Nanobody variants against a bacterial DUF4286 family protein

The target was a bacterial protein of the DUF4286 family, possibly one domain of a longer chain. Its site consisted mainly of a helix and the strand that follows it.

Target sequence: MSLYYIISCDAVPGEEENLDEFLSQRAVPFWVSQPGVRAVQVLGTILSDDSKRLIIIEVADLEDLERIQAQREHRHLRRQLLAYAGHATSQIYYTVAFVSAP

Starting nanobody sequence: EVQLVESGGGLVQPGGSLRLSCTASGMISDLNDMGWYRQAPGNQRELAATITSDGSTEYADSVKGRFTISRDKNTVYLQMNSLKPEDTAVYYCHLIEYDENGDGRSYWGQGTQVTVSS

Predicted complex (target, then binder):
Amino acid sequence: MSLYYIISCDAVPGEEENLDEFLSQRAVPFWVSQPGVRAVQVLGTILSDDSKRLIIIEVADLEDLERIQAQREHRHLRRQLLAYAGHATSQIYYTVAFVSAP
Amino acid sequence: EVQLVESGGGLVQPGGSLRLSCTASGMISDLNDMGWYRQAPGNQRELAATITSDGSTEYADSVKGRFTISRDKNTVYLQMNSLKPEDTAVYYCHLIEYDENGDGRSYWGQGTQVTVSS
């Protein structure tokens, strides 16, 4: 069963396009290239007046996540994220239930 | 809340030098990054230099060898040598403080103008 590392952030006003460009061109390619990462999604909101983004990183286990987070490039990406977003928080989730619709 | 105060901008001829400083006030976590971004008219704000609380530095390619970032606790300095017209920009101090979980919050200064013109 995968773990899900989920980062929540909001763009600094006026930086929304720059945040999305950074996420698609730098952050996603970094994460998806790492051994142990199974998928990366970036989600935005609808029906709300915000610039919230969720970055959802599916990893095989905690050891893989910790190894990735220890890399210098990860530190660089975190700093770059916080140049476009004023605040970022994260949590690690496990699957409680999963069923695909037919 | 954390506040950043920059100083040291001004008008200088090409080849000249300036030193920027930025002091962070308020309660700041031990794990933090400080740095300088710059924005020329009509351009995106871009990284010039950063320094971590443990002293690791990073520079934009366009300033390597000419700019030196350093810090003393909550004050960060940018020594700018061999200045060129393309260095003309508003320079913003940036602070990221990290909590015990590694989550981050960033703060920006008001900016200081650097103009390199003959």

Residues are numbered sequentially along each chain, not by an antibody scheme. All structures and binding effects described here were computed, and none was measured.

The target's helix presented the basic Arg72, Arg75, Arg78 and Arg79, along with His76 and the nonpolar Leu82 and Ala83. Gly86 led into the strand from His87 to Ser90. In the starting model, the binder's CDR3 ran along that strand, while its CDR2 and framework met the helix.

1. With Gly104Ile and Arg105Phe, both in CDR3, the predicted association with the target deteriorated sharply, and the starting design was retained. Binder Gly104 had formed a backbone hydrogen bond with target Ala88, and Arg105 had packed against and hydrogen-bonded to target His87. The variant could not be placed reliably on the target. The bulky, branched isoleucine may have disturbed the strand pairing, but the two edits could not be separated.

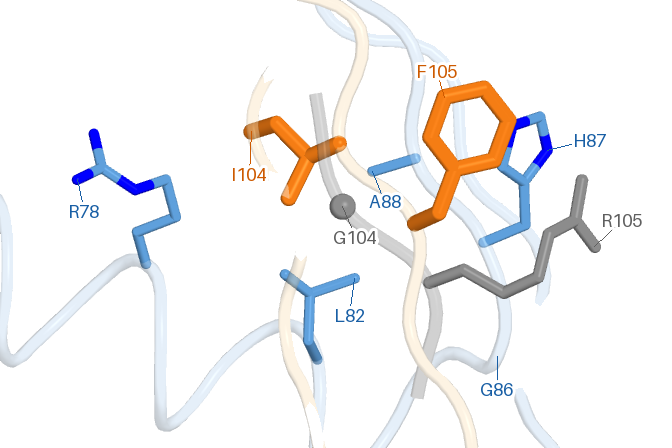
Gly104Ile and Arg105Phe near target Leu82, His87 and Ala88, with old side chains in gray, new ones in orange and target residues in blue. Throughout, dashed lines are the polar contacts of just the one model drawn; the discussion ignores those that don't recur across predictions.

2. The predicted outcome of Glu58Tyr in CDR2, with Tyr98Glu and Gly104Tyr in CDR3, was a loss of binding, so none was kept. Tyr58 still lay against target His76 but lacked the glutamate's hydrogen bond to it and salt bridge to target Arg79. Glu98 gave up the packing on target Arg78. Tyr104 kept the backbone bond and reached target Arg78 and Leu82, yet binder Asp103 lost its hydrogen bonds to target Ser90. The new contacts apparently did not repay these losses.

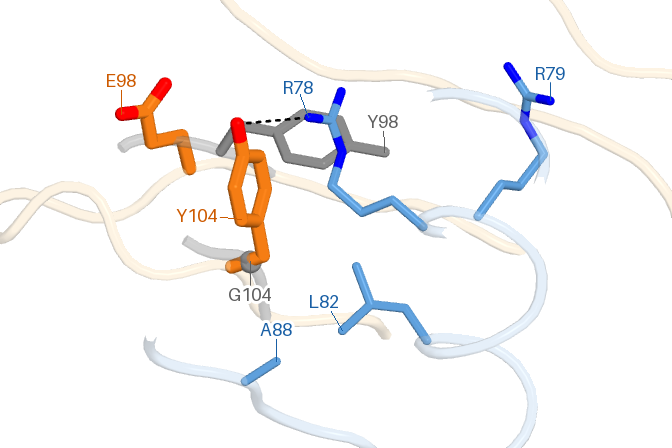
Gly104Tyr and Tyr98Glu with target Arg78, Arg79, Leu82 and Ala88.

3. For Asp33Glu in CDR1 and Ile96Val in CDR3, the computed effect was favorable for binding, and this became the best design so far. Binder Asp33 had only grazed target Arg79, whereas the longer glutamate packed against it and formed a salt bridge. The smaller Val96 left that arginine but stayed on target Leu82, which binder Tyr98 now also touched. Better reach of the negative charge was a plausible cause, though neither edit was tested alone.

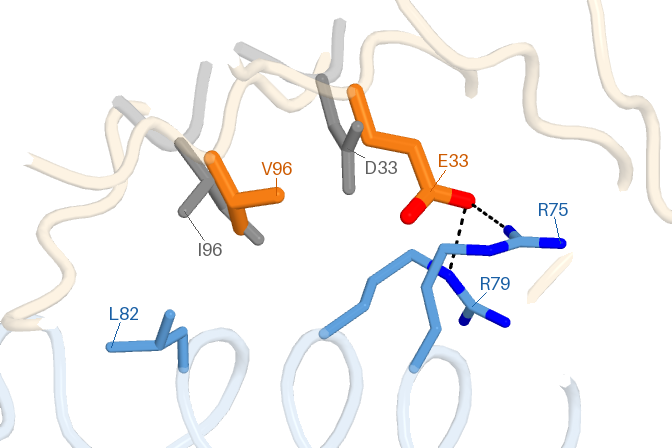
Ile96Val and Asp33Glu with target Arg75, Arg79 and Leu82.

4. Ser29Tyr in CDR1, Thr57Asn in CDR2 and Arg105Tyr in CDR3 came next. Predicted affinity improved, and all three were carried forward. Binder positions 29 and 57 made no lasting contact before or after. Tyr105 packed on target His87 as the arginine had, and neighboring Ser106 gained packing on target Gly86. An aromatic ring can suit a histidine partner, but these small changes did not clearly explain the gain.

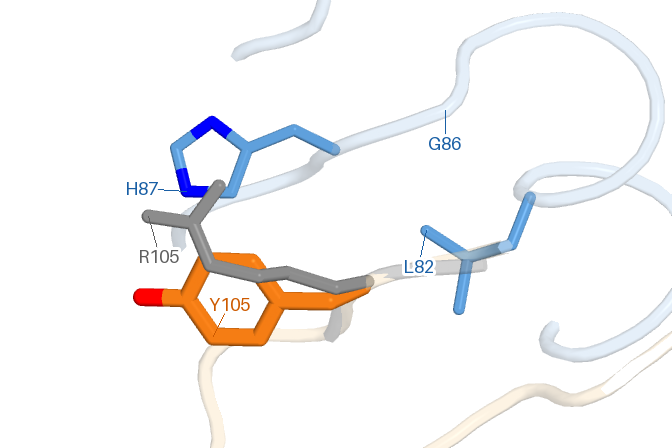
Arg105Tyr with target Leu82, Gly86 and His87.

5. Asn57Arg and Asp103Glu left the binder's modelled hold looser than in the best design so far, and were dropped. Arg57 merely brushed target Arg72, bringing positive charge toward a basic surface. In CDR3, Glu103 kept the packing on target Thr89 but lost the aspartate's hydrogen bond to the backbone of target Ser90. The shorter acid probably fitted that strand better, although either edit could have been responsible.

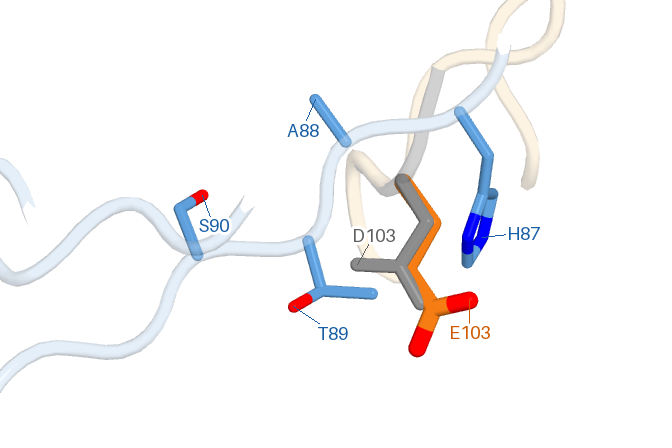
Asp103Glu with target His87, Ala88, Thr89 and Ser90.

6. With Ser56Trp in CDR2 and Tyr98Val and Ser106Leu in CDR3, the predicted association deteriorated greatly, and the edits were discarded. Trp56 packed on target Arg72, where the serine had only skimmed target Arg75. Val98 kept target Arg78 but no longer reached Leu82. Leu106 traded the serine's hydrogen bond to the target Leu82 backbone, and its packing on Gly86, for packing on Ala83. Binder Glu33 lost its salt bridge to target Arg75, and Glu58 switched from target Arg72 to Arg79, suggesting a disturbed fit along the helix.

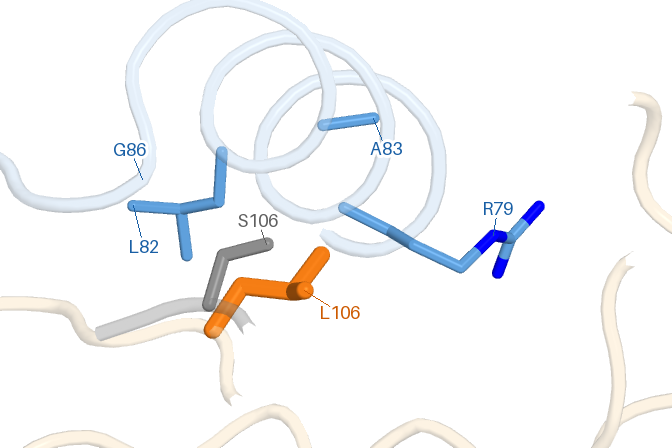
Ser106Leu with target Arg79, Leu82, Ala83 and Gly86.

7. The computed outcome of Glu33Met, Thr52Trp and Tyr98Leu was a large loss of binding, and none was retained. Met33 still lay against target Arg79 but, being uncharged, could not keep the salt bridges to Arg75 and Arg79. In CDR2, Trp52 packed on target Arg79, whereas the threonine had met Arg75. Leu98 touched target Leu82 but not Arg78. Removing an acid from between the arginines was a likely contributor.

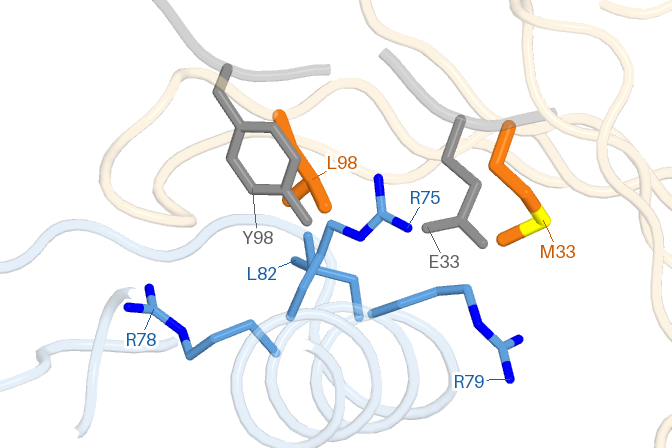
Tyr98Leu and Glu33Met with target Arg75, Arg78, Arg79 and Leu82.

8. For Ser56Gly, Tyr105Phe and Ser106Trp, the predicted effect was strongly unfavorable, leaving the best design so far in place. Binder Ser56 had made little contact, Tyr105 had rested on target His87, and Ser106 had hydrogen-bonded to the backbone at target Leu82 and Gly86. No dependable binding arrangement emerged. Tryptophan may have been too large for the junction of helix and strand, but this remained a guess.

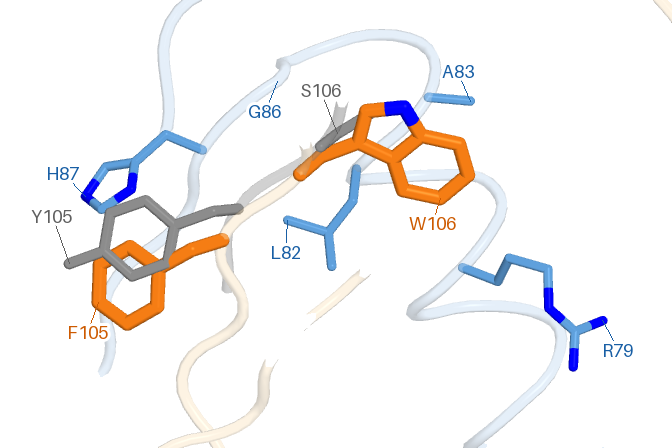
Ser106Trp and Tyr105Phe with target Leu82, Ala83, Gly86 and His87.

9. Gly104Ile was then paired with Tyr105Gln. Predicted affinity worsened markedly, and both were rejected. The model gave no trustworthy complex, so the fate of the contacts with target Ala88 and His87 was unknown. Gly104Ile was the edit shared with variant 1, which pointed toward the isoleucine without isolating it.

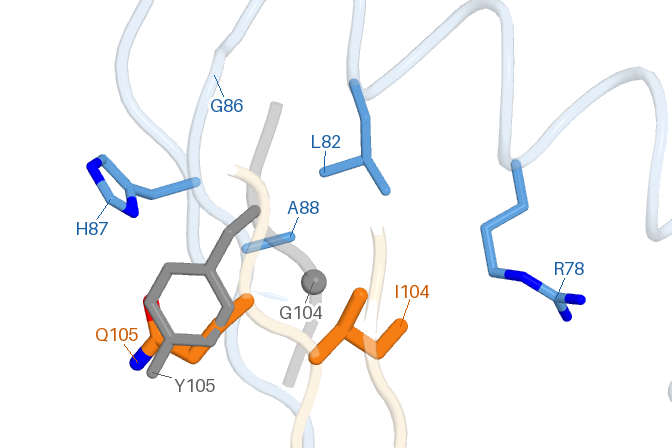
Gly104Ile and Tyr105Gln with target Leu82, His87 and Ala88.

10. Gly104Ala alone left the modelled hold looser than in the best design so far, and glycine stayed. The backbone bond to target Ala88 survived and the new methyl group touched target Leu82, but binder Tyr98 lost its own contact with that leucine. Even a minimal side chain was therefore unfavorable here, perhaps because it competed with the tyrosine or restricted a backbone shape that glycine allowed.

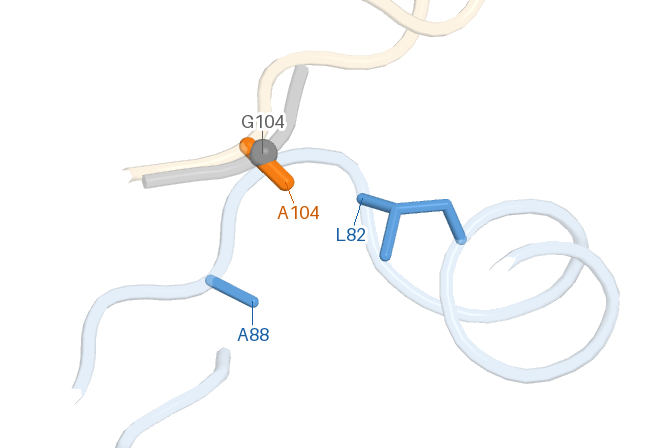
Gly104Ala with target Leu82 and Ala88.

11. With Asn57Ser, the predicted association seemed to hold, and the best design so far was unchanged. Neither residue at this CDR2 position made persistent contact with the target, so exchanging one small polar side chain for another presumably mattered little.

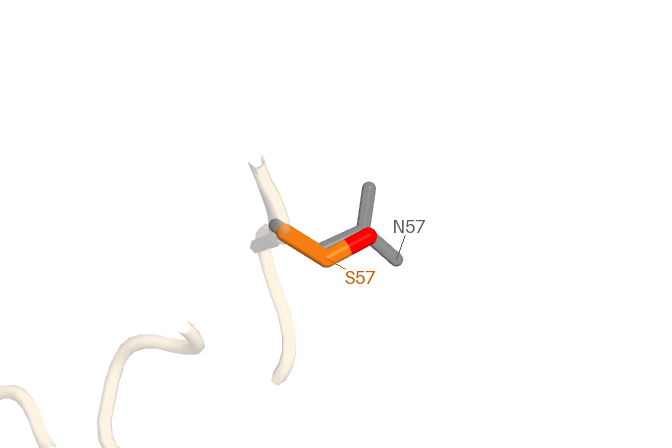
Asn57Ser, with no target residue near enough to be drawn.

12. The predicted outcome of Tyr98Trp and Gly102Tyr in CDR3 was a loss of binding, and neither was kept. Trp98 covered target Arg78 and Leu82 as the tyrosine had. Tyr102 only grazed target Arg78, while the glycine had lightly touched both Arg78 and Ser90. The added bulk brought no new partners, but the contacts did not otherwise account for the loss.

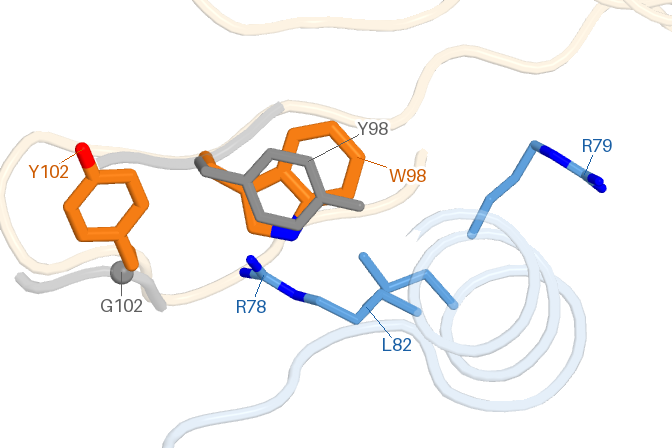
Tyr98Trp and Gly102Tyr with target Arg78, Arg79 and Leu82.

13. For Glu33Tyr, Asn57Pro and Tyr98Phe, the computed effect was unfavorable, and the variant was set aside. Phe98 preserved the packing on target Arg78 and Leu82, and Pro57 stayed off the target. Tyr33 packed on target Arg79 but forfeited the salt bridges to Arg75 and Arg79, while binder Thr52 lost contact with Arg75. As in variant 7, packing at position 33 seemed a poor substitute for charge.

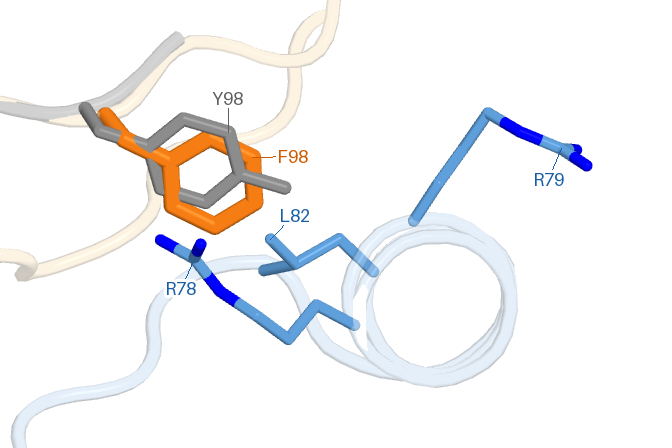
Tyr98Phe with target Arg78, Arg79 and Leu82.

14. Glu58Asp was combined with Tyr105Arg. Predicted affinity was maintained, and the best design so far stood. Asp58 kept the salt bridge to target Arg72 and the packing on His76, and added a bridge to Arg75. Arg105 packed against and hydrogen-bonded to target His87, while binder Ser106 lost its packing on target Gly86. Both substitutions appeared tolerable, though opposing effects could have cancelled.

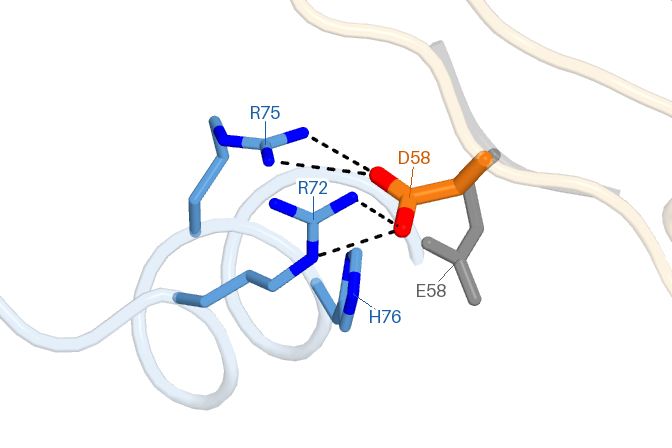
Glu58Asp with target Arg72, Arg75 and His76.

15. Ser106Ile alone left the modelled hold tighter, and this became the best design so far. Isoleucine gave up the serine's hydrogen bond to the target Leu82 backbone but kept the backbone pairing with Gly86, and it packed on Leu82, Ala83 and Gly86 together. Binder framework residues Tyr37 and Leu47 gained contacts with target Gln80 and Arg79 respectively, while Thr50, His94 and Val96 lost some packing. Covering this nonpolar patch probably outweighed the lost bond. Shape may also have mattered, since leucine had missed the packing on Gly86 in variant 6, albeit alongside other edits.

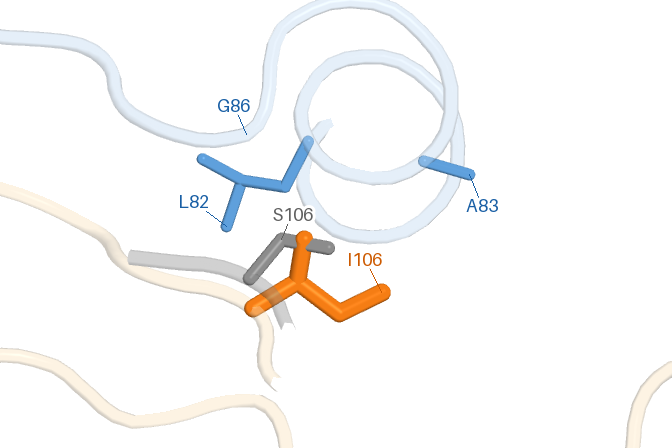
Ser106Ile with target Leu82, Ala83 and Gly86.

16. With Asn57Thr, Asp103Gln and Gly104Ala, the predicted association deteriorated severely, and none was adopted. In the best design so far, the backbone of binder Asn57 hydrogen-bonded to target Arg72, while Asp103 and Gly104 held the target strand at Ser90 and Ala88. The variant's placement was too uncertain to read contacts from. Alanine had already been unfavorable alone, and changing its neighbor may have weakened the strand pairing further.

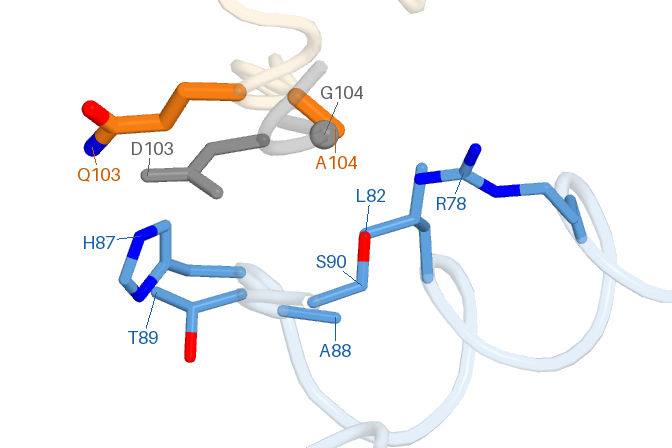
Asp103Gln and Gly104Ala, laid onto the earlier design's pose, with target Leu82, Ala88, Thr89 and Ser90.

17. The predicted outcome of Tyr98Arg, Asp103Gly and Tyr105Leu was a large loss of binding, so the edits were not kept. Arg98 left target Leu82 and set its positive charge beside target Arg78, which was probably repulsive. Gly103 made a backbone hydrogen bond to target Ser90 but lost the packing on Thr89. Leu105 still touched target His87. Farther away, binder Tyr37 lost target Gln80, and Glu58 moved from target Arg72 to Arg79.

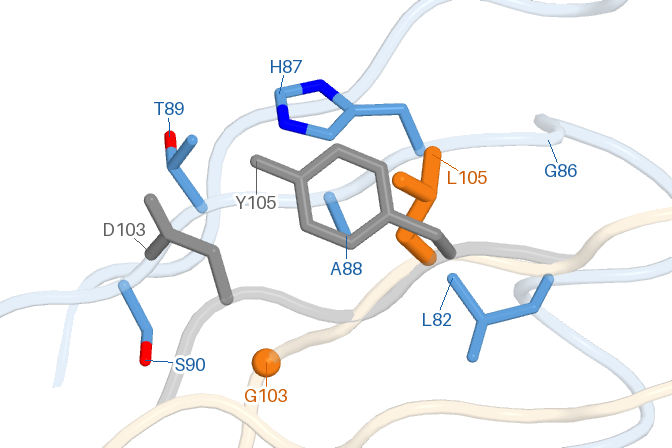
Asp103Gly and Tyr105Leu with target His87, Ala88, Thr89 and Ser90.

The overall best was variant 15, carrying Ser29Tyr, Asp33Glu, Thr57Asn, Ile96Val, Arg105Tyr and Ser106Ile. It was predicted to bind far better than the starting design, and its interface was modelled with confidence.

Final sequence: EVQLVESGGGLVQPGGSLRLSCTASGMIYDLNEMGWYRQAPGNQRELAATITSDGSNEYADSVKGRFTISRDKNTVYLQMNSLKPEDTAVYYCHLVEYDENGDGYIYWGQGTQVTVSS

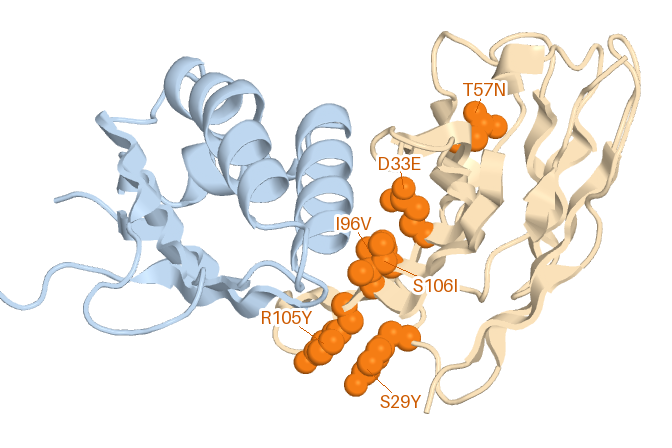
The final complex, with the target in pale blue, the binder in pale orange and side chains that differ from the start as orange spheres.

Along the target's basic helix, the predictions favored acids: glutamate at binder position 33 for target Arg75 and Arg79, and glutamate or aspartate at 58 near target Arg72 and His76. They favored Tyr98 across target Arg78 and Leu82, and Ile106 on the patch formed by target Leu82, Ala83 and Gly86, with framework Tyr37 and Trp108 also covering Ala83. Along the target strand, they favored binder Asp103, Gly104 and either tyrosine or arginine at 105, with the backbone bonds to target Gly86, Ala88 and Ser90 preserved.

The predictions argued against any of the side chains tried at binder position 104, removing the acid at 33 or 58, placing positive charge beside the target's arginines, and adding large aromatics at 52, 56, 102 or 106. Only the preferences for Gly104 over alanine and Ile106 over serine rested on single edits, and the others were inferred from combinations.